# Reading a minibinder's interface with a MaoC-like domain-containing protein

The target, a MaoC-like domain-containing protein: MTTMLSPAVGDSLPEFTRTTDFAHWNRYAAVNDEFVPIHMDEEAGRAAGYSGAFGMGNLQWAYLHNLVRDWLGGAGRIVSLRCQFRAVNTRGMTVCARGTVTAVRVEDGVRLVDLDVWTEDQDGNQIAPGKAVVELD

The starting minibinder, 83 residues long: NYFFFFFWDEDDDSLWLSFESFPPSSGDPLEEAEQQLEEIKENYRNLYKKIKSPRLKALLEEFYKEIASVFLSEIRRLRKQQQ

The site combines a target strand, R77 to F85, with a helical surface bearing G57, N58 and W61. The binder's second strand pairs with the target strand through the backbones of L15, L17, F19 and S21. Binder F4, L17 and F19 rest against target W61, while L59 and F63, in the binder's second helix, meet target G57 and F85.

All structures and outcomes here are computed predictions, not laboratory measurements. Each trial starts from the best design so far, called the baseline.

## Trial 1: L17→H

Given L17→H, would the binder hold the target more firmly?

Result: No, it is predicted to hold less firmly, and the baseline stands.

In the binder's second strand, leucine lies against target W61 and F85. Histidine keeps the F85 contact and the backbone bond to target C83, but trades W61 for a hydrogen bond to target N58. The binder moves, and its L59 leaves F85. The polar bond probably cannot repay the lost hydrophobic packing.

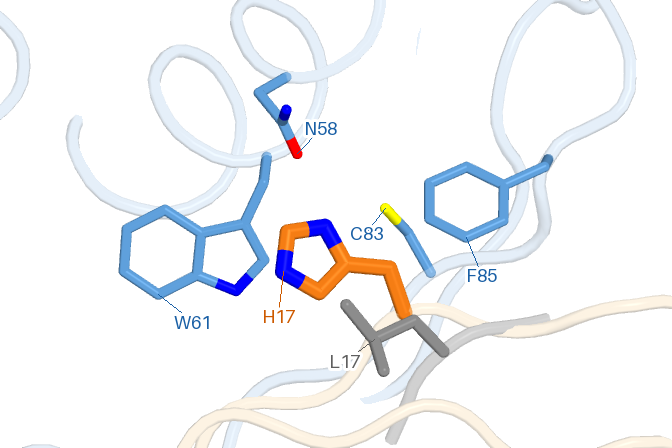
L17→H, with the old side chain in gray, the new one in orange, and target N58, W61, C83 and F85 in blue. These views use one predicted model apiece and draw its polar contacts as dashes; the text goes by what most predictions agree on, which may be fewer bonds.

## Trial 2: F63→L

How does binding shift, if at all, with F63→L?

Result: Predicted binding shifts upward, and this becomes the baseline.

From the binder's second helix, phenylalanine touches target G57, N58, W61 and F85. Leucine keeps only N58 and F85. The smaller hydrophobic side chain may fit more comfortably, even though it reaches less of the target.

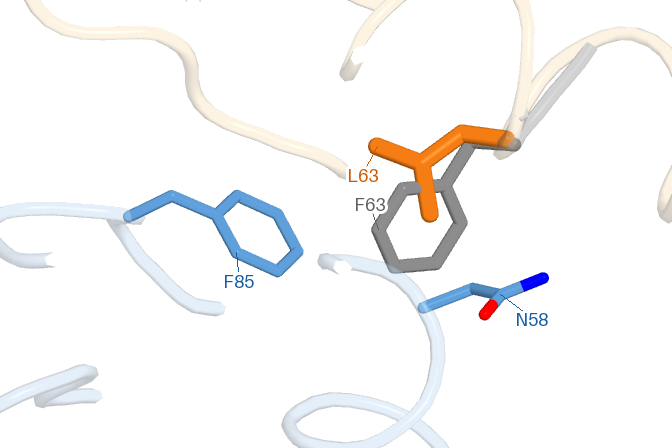
F63→L beside target N58 and F85, with the old binder overlaid on the new pose.

## Trial 3: L15→A

Does L15→A improve binding, or is it a liability?

Result: It is a severe predicted liability and is discarded.

Binder L15 forms a backbone hydrogen bond with target F85. Alanine could make that bond too, yet the binder can no longer be placed reliably. Leucine's side chain may support this end of the strand.

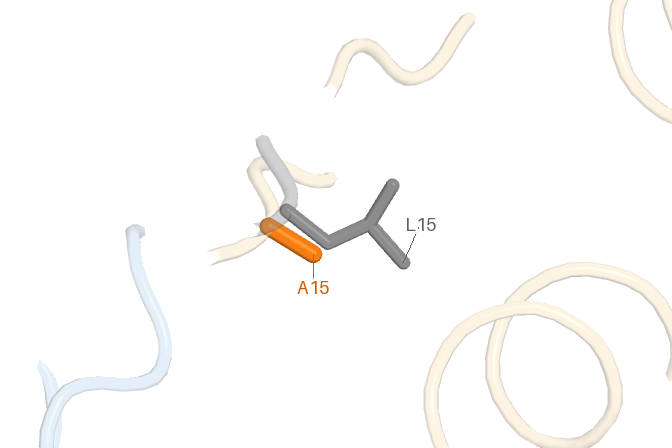
L15→A, with no target residue near enough to draw.

## Trial 4: S21→L

Would S21→L give the binder a firmer hold?

Result: No, the modelled hold is about as firm as before, so serine stays.

Serine, in the binder's second strand, hydrogen-bonds to target R77 and the backbone of I78. Leucine instead leans on target R77 and V79, preserving the backbone pairing with V79. Packing appears to compensate for the lost polar bonds.

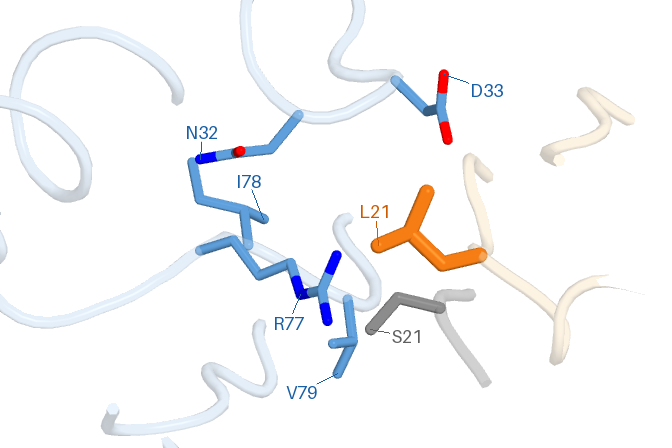
S21→L among target N32, D33, R77, I78 and V79.

## Trial 5: L15→Y

Which way, if either, does L15→Y move binding?

Result: Computed binding falls sharply, and leucine remains.

Where binder L15 pairs with target F85, tyrosine leaves no dependable pose to inspect. Since both a smaller and a bulkier residue fare badly, leucine's particular size and shape probably matter.

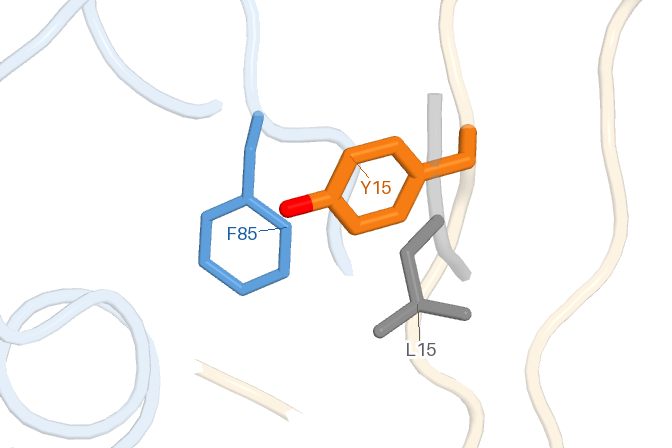
L15→Y next to target F85.

## Trial 6: W16→E

Is W16→E an improvement or a liability?

Result: Neither; it is predicted to be about neutral and is not adopted.

Tryptophan on the binder's pairing strand covers target C83 and Q84. Glutamate still touches Q84 and forms a salt bridge with target R82, but binder D12 and S14 lose their contacts with Q84. The gain and losses plausibly cancel.

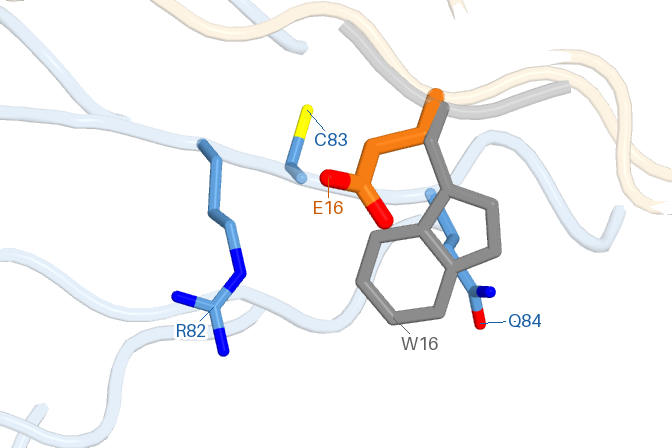
W16→E alongside target R82, C83 and Q84.

## Trial 7: F4→V

With F4→V, would the binder grip the target more tightly?

Result: No, the predicted grip is far weaker, so phenylalanine stays.

F4, in the binder's first strand, only grazes target W61 in the baseline, and valine makes no lasting target contact. The binder repositions, its S21 and E66 gaining contacts while its D12 loses a bond to target Q84. So large a penalty suggests that the ring supports the binder's own structure.

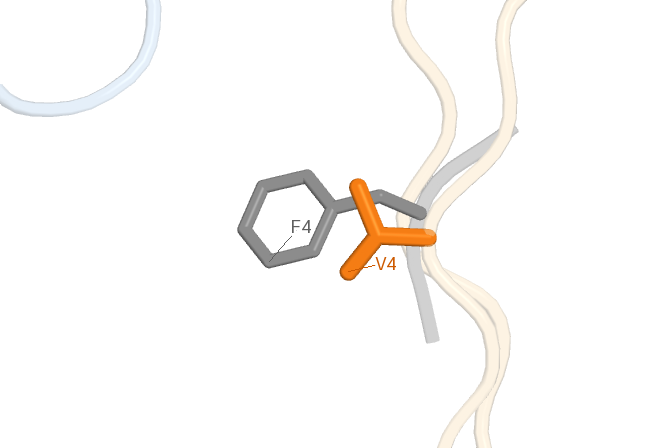
F4→V, with the old binder overlaid on the new pose and no target residue close enough to show.

## Trial 8: F4→M/A58→Q

How does binding respond, if at all, to F4→M/A58→Q?

Result: It shifts downward in the prediction, and neither replacement is kept.

Binder F4 brushes target W61, and A58 in the binder's second helix brushes target I38. Neither new residue engages the target consistently. In the altered pose, binder S21 meets target V79 and binder E66 meets target F54, but binder D12 releases target Q84. Losing the ring may again matter, although the two replacements cannot be separated.

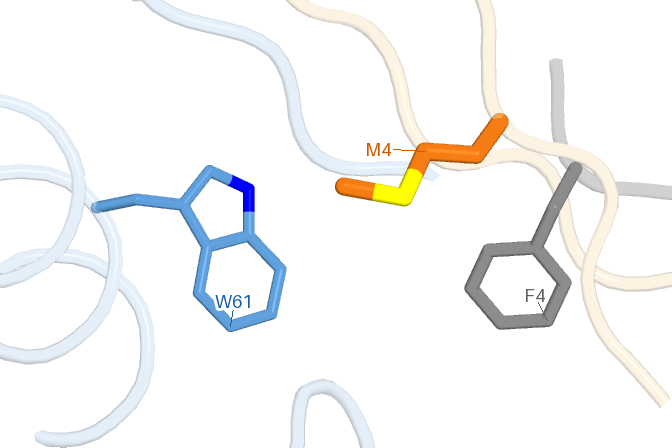
F4→M near target W61.

## Trial 9: W16→F/F19→M

Does W16→F/F19→M help binding or hinder it?

Result: It improves predicted binding, and both replacements enter the baseline.

Both sit in the binder's second strand. F16 keeps tryptophan's contact with target Q84 but not C83. M19 keeps the packing against target W61 and the backbone bond to L81, while leaving S80. Binder Y2 and S21 gain hydrogen bonds to the backbones of target I78 and V79, respectively, though binder D12 loses its bond to Q84. Slimmer side chains may let the strands settle together, but neither replacement can be credited alone.

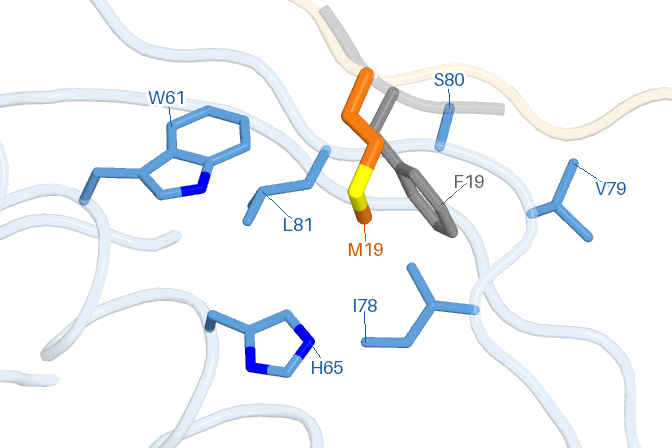
F19→M with target W61, H65 and I78 through L81.

## Trial 10: K65→R

Would a binder carrying K65→R hold on more firmly?

Result: No, it is expected to hold about as firmly, and the baseline is unchanged.

Lysine in the binder's second helix has no persistent target partner, and arginine only skims target E34. The charges are complementary, but the encounter is probably too marginal to matter.

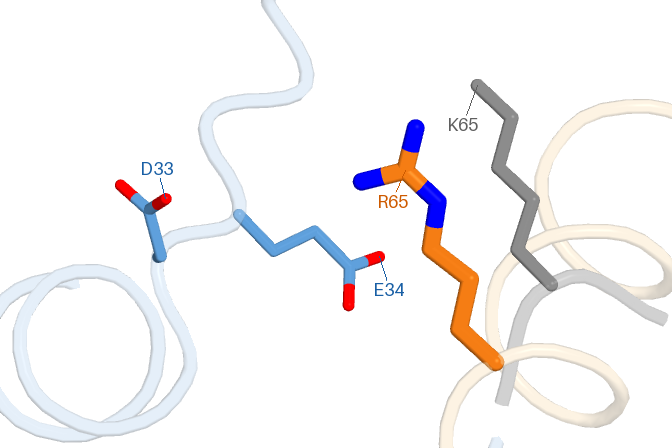
K65→R near target D33 and E34.

## Trial 11: S18→R

What shift in binding, if any, follows S18→R?

Result: Modelled binding shifts downward, so serine is retained.

On the binder's pairing strand, serine lightly touches target W61, L81 and R82. Arginine lies against R82, bringing positive charges together. Binder F4 gains packing with W61, but binder Y2 loses its bond to target I78. Repulsion or crowding could account for the decline.

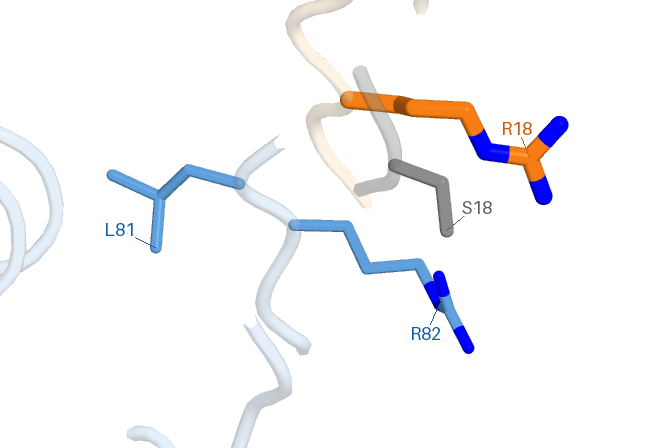
S18→R beside target L81 and R82.

## Trial 12: L63→I/E66→I

Is L63→I/E66→I an asset or a liability?

Result: It is a predicted liability, and the pair is dropped.

In the binder's second helix, I63 touches target N58 and F85 just as leucine does. I66 removes a negative charge near target E34 and reaches target M40 and N58. Binder F4 gains target W61, while binder L59 loses target G57. These contacts do not clearly explain the decline; beta-branched isoleucine may suit the helix poorly at either position.

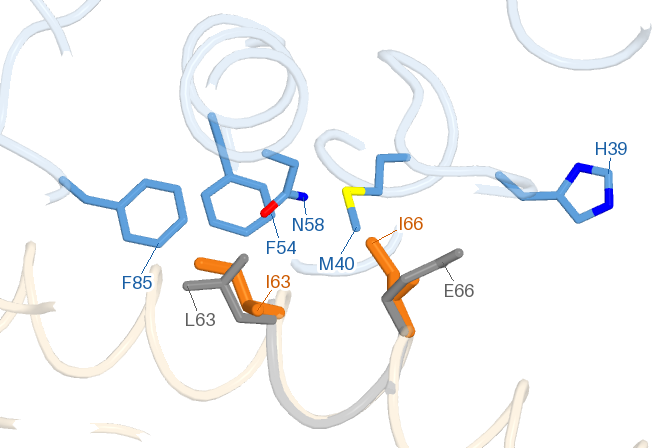
L63→I/E66→I with target H39, M40, F54, N58 and F85, the old binder overlaid on the new pose.

## Trial 13: L63→F

Would returning to phenylalanine with L63→F tighten the hold?

Result: No, the computed hold is much weaker, and leucine stays.

Both side chains touch target N58 and F85, but the binder moves. Its F4, L15 and F16 gain packing, while its L59 leaves target G57. As in trial 2, leucine is preferred, suggesting that the ring seats the helix awkwardly despite the added contacts.

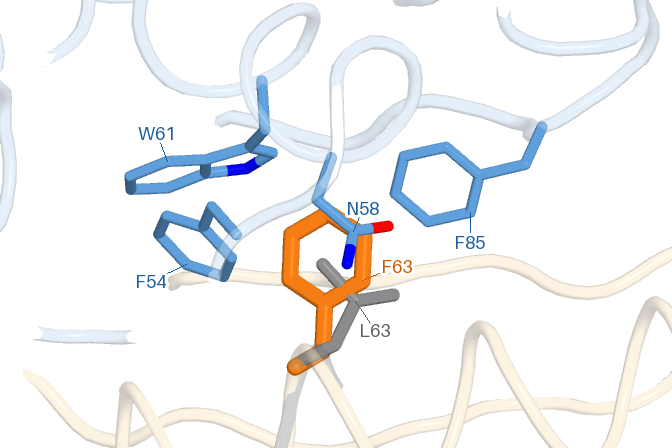
L63→F with target F54, N58, W61 and F85, the old binder overlaid on the new pose.

## Trial 14: E66→N

How does binding change, if at all, with E66→N?

Result: Predicted binding rises, and N66 joins the baseline.

Binder E66 sits near the similarly charged target E34. Neutral asparagine nestles against target P37 and N58 and hydrogen-bonds to N58. As the pose adjusts, binder V70 and E74 reach target F35, although binder L59 leaves target G57. Relieving repulsion while adding a polar bond probably helps more of the helix engage.

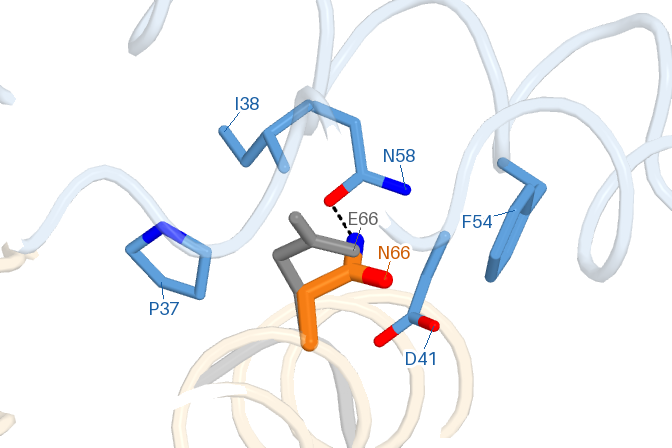
E66→N with target P37, I38, D41, F54 and N58, the old binder overlaid on the new pose.

## Trial 15: K50→L/S73→R

Does K50→L/S73→R strengthen binding or work against it?

Result: It is a large predicted liability, and the baseline stands.

Binder positions 50 and 73, in the first and second helices, have no stable target contact before or after. The pose nevertheless changes, and binder E62 loses its hydrogen bond to the backbone of target G55. The contacts explain neither the size of the loss nor which replacement causes it.

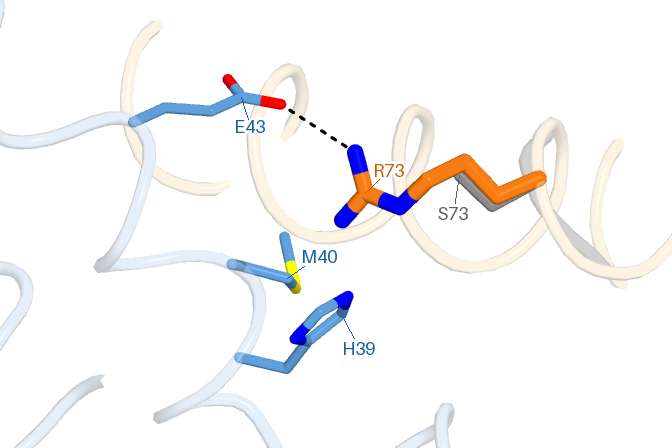
S73→R with target H39, M40 and E43.

## Trial 16: S26→D/V70→Q

Given S26→D/V70→Q, would the binder hold more firmly?

Result: No, its predicted hold is about the same, and the pair is not carried forward.

Binder loop position 26 makes no sustained target contact either way. In the second helix, Q70 gives up valine's packing against target F35 and P37, and binder E74 also leaves F35. The new pose brings binder R55 onto target Y50, while binder E62 swaps its bond with target G55 for one with H39, near the like charge of target E34. These changes may roughly balance.

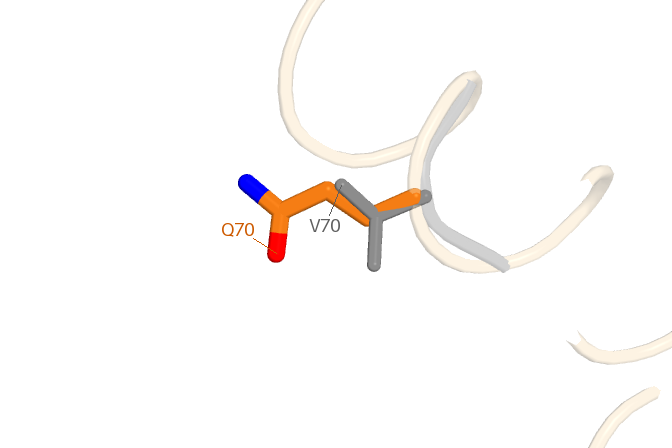
V70→Q, with the old binder overlaid on the new pose and no target residue within drawing range.

## The final design and what the target wants

The best design carries W16→F/F19→M/F63→L/E66→N. Its interface is modelled with confidence, and it is predicted to bind far better than the starting design.

Its sequence: NYFFFFFWDEDDDSLFLSMESFPPSSGDPLEEAEQQLEEIKENYRNLYKKIKSPRLKALLEELYKNIASVFLSEIRRLRKQQQ

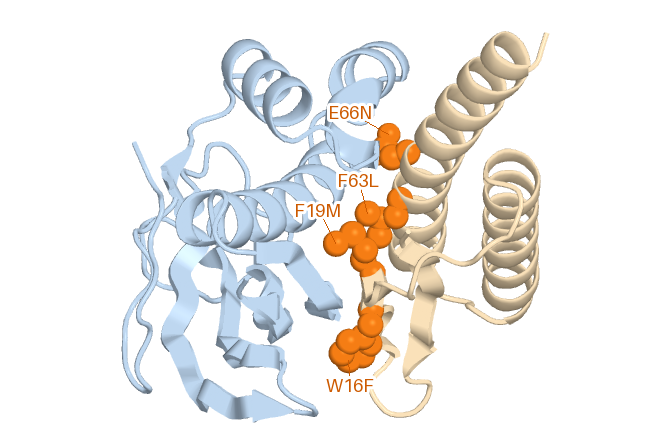
The whole final complex, with the target in pale blue, the binder in pale orange and side chains that differ from the start as orange spheres.

The predictions favor a binder strand whose positions 15, 17, 19 and 21 pair with the backbones of target F85, C83, L81 and V79. They prefer leucine at binder 15 over alanine or tyrosine, and hydrophobic side chains at 17 and 19 against target W61, with M19 supported only in combination with F16. Binder positions 16 and 21 tolerate quite different chemistry, whereas small, neutral serine suits 18 better than arginine. Binder F4 is worth preserving even when its target contact looks slight.

Along the binder's second helix, the predictions favor leucine at 63 against target N58 and F85, and neutral, polar asparagine at 66 beside target P37 and N58. Binder L59 and E62 add contacts with target F85 and G55, respectively, while the packing of binder V70 appears replaceable.

The choices to avoid, on these predictions, are histidine at binder 17, phenylalanine at binder 63, and like charges where binder 18 faces target R82 or binder 66 faces target E34.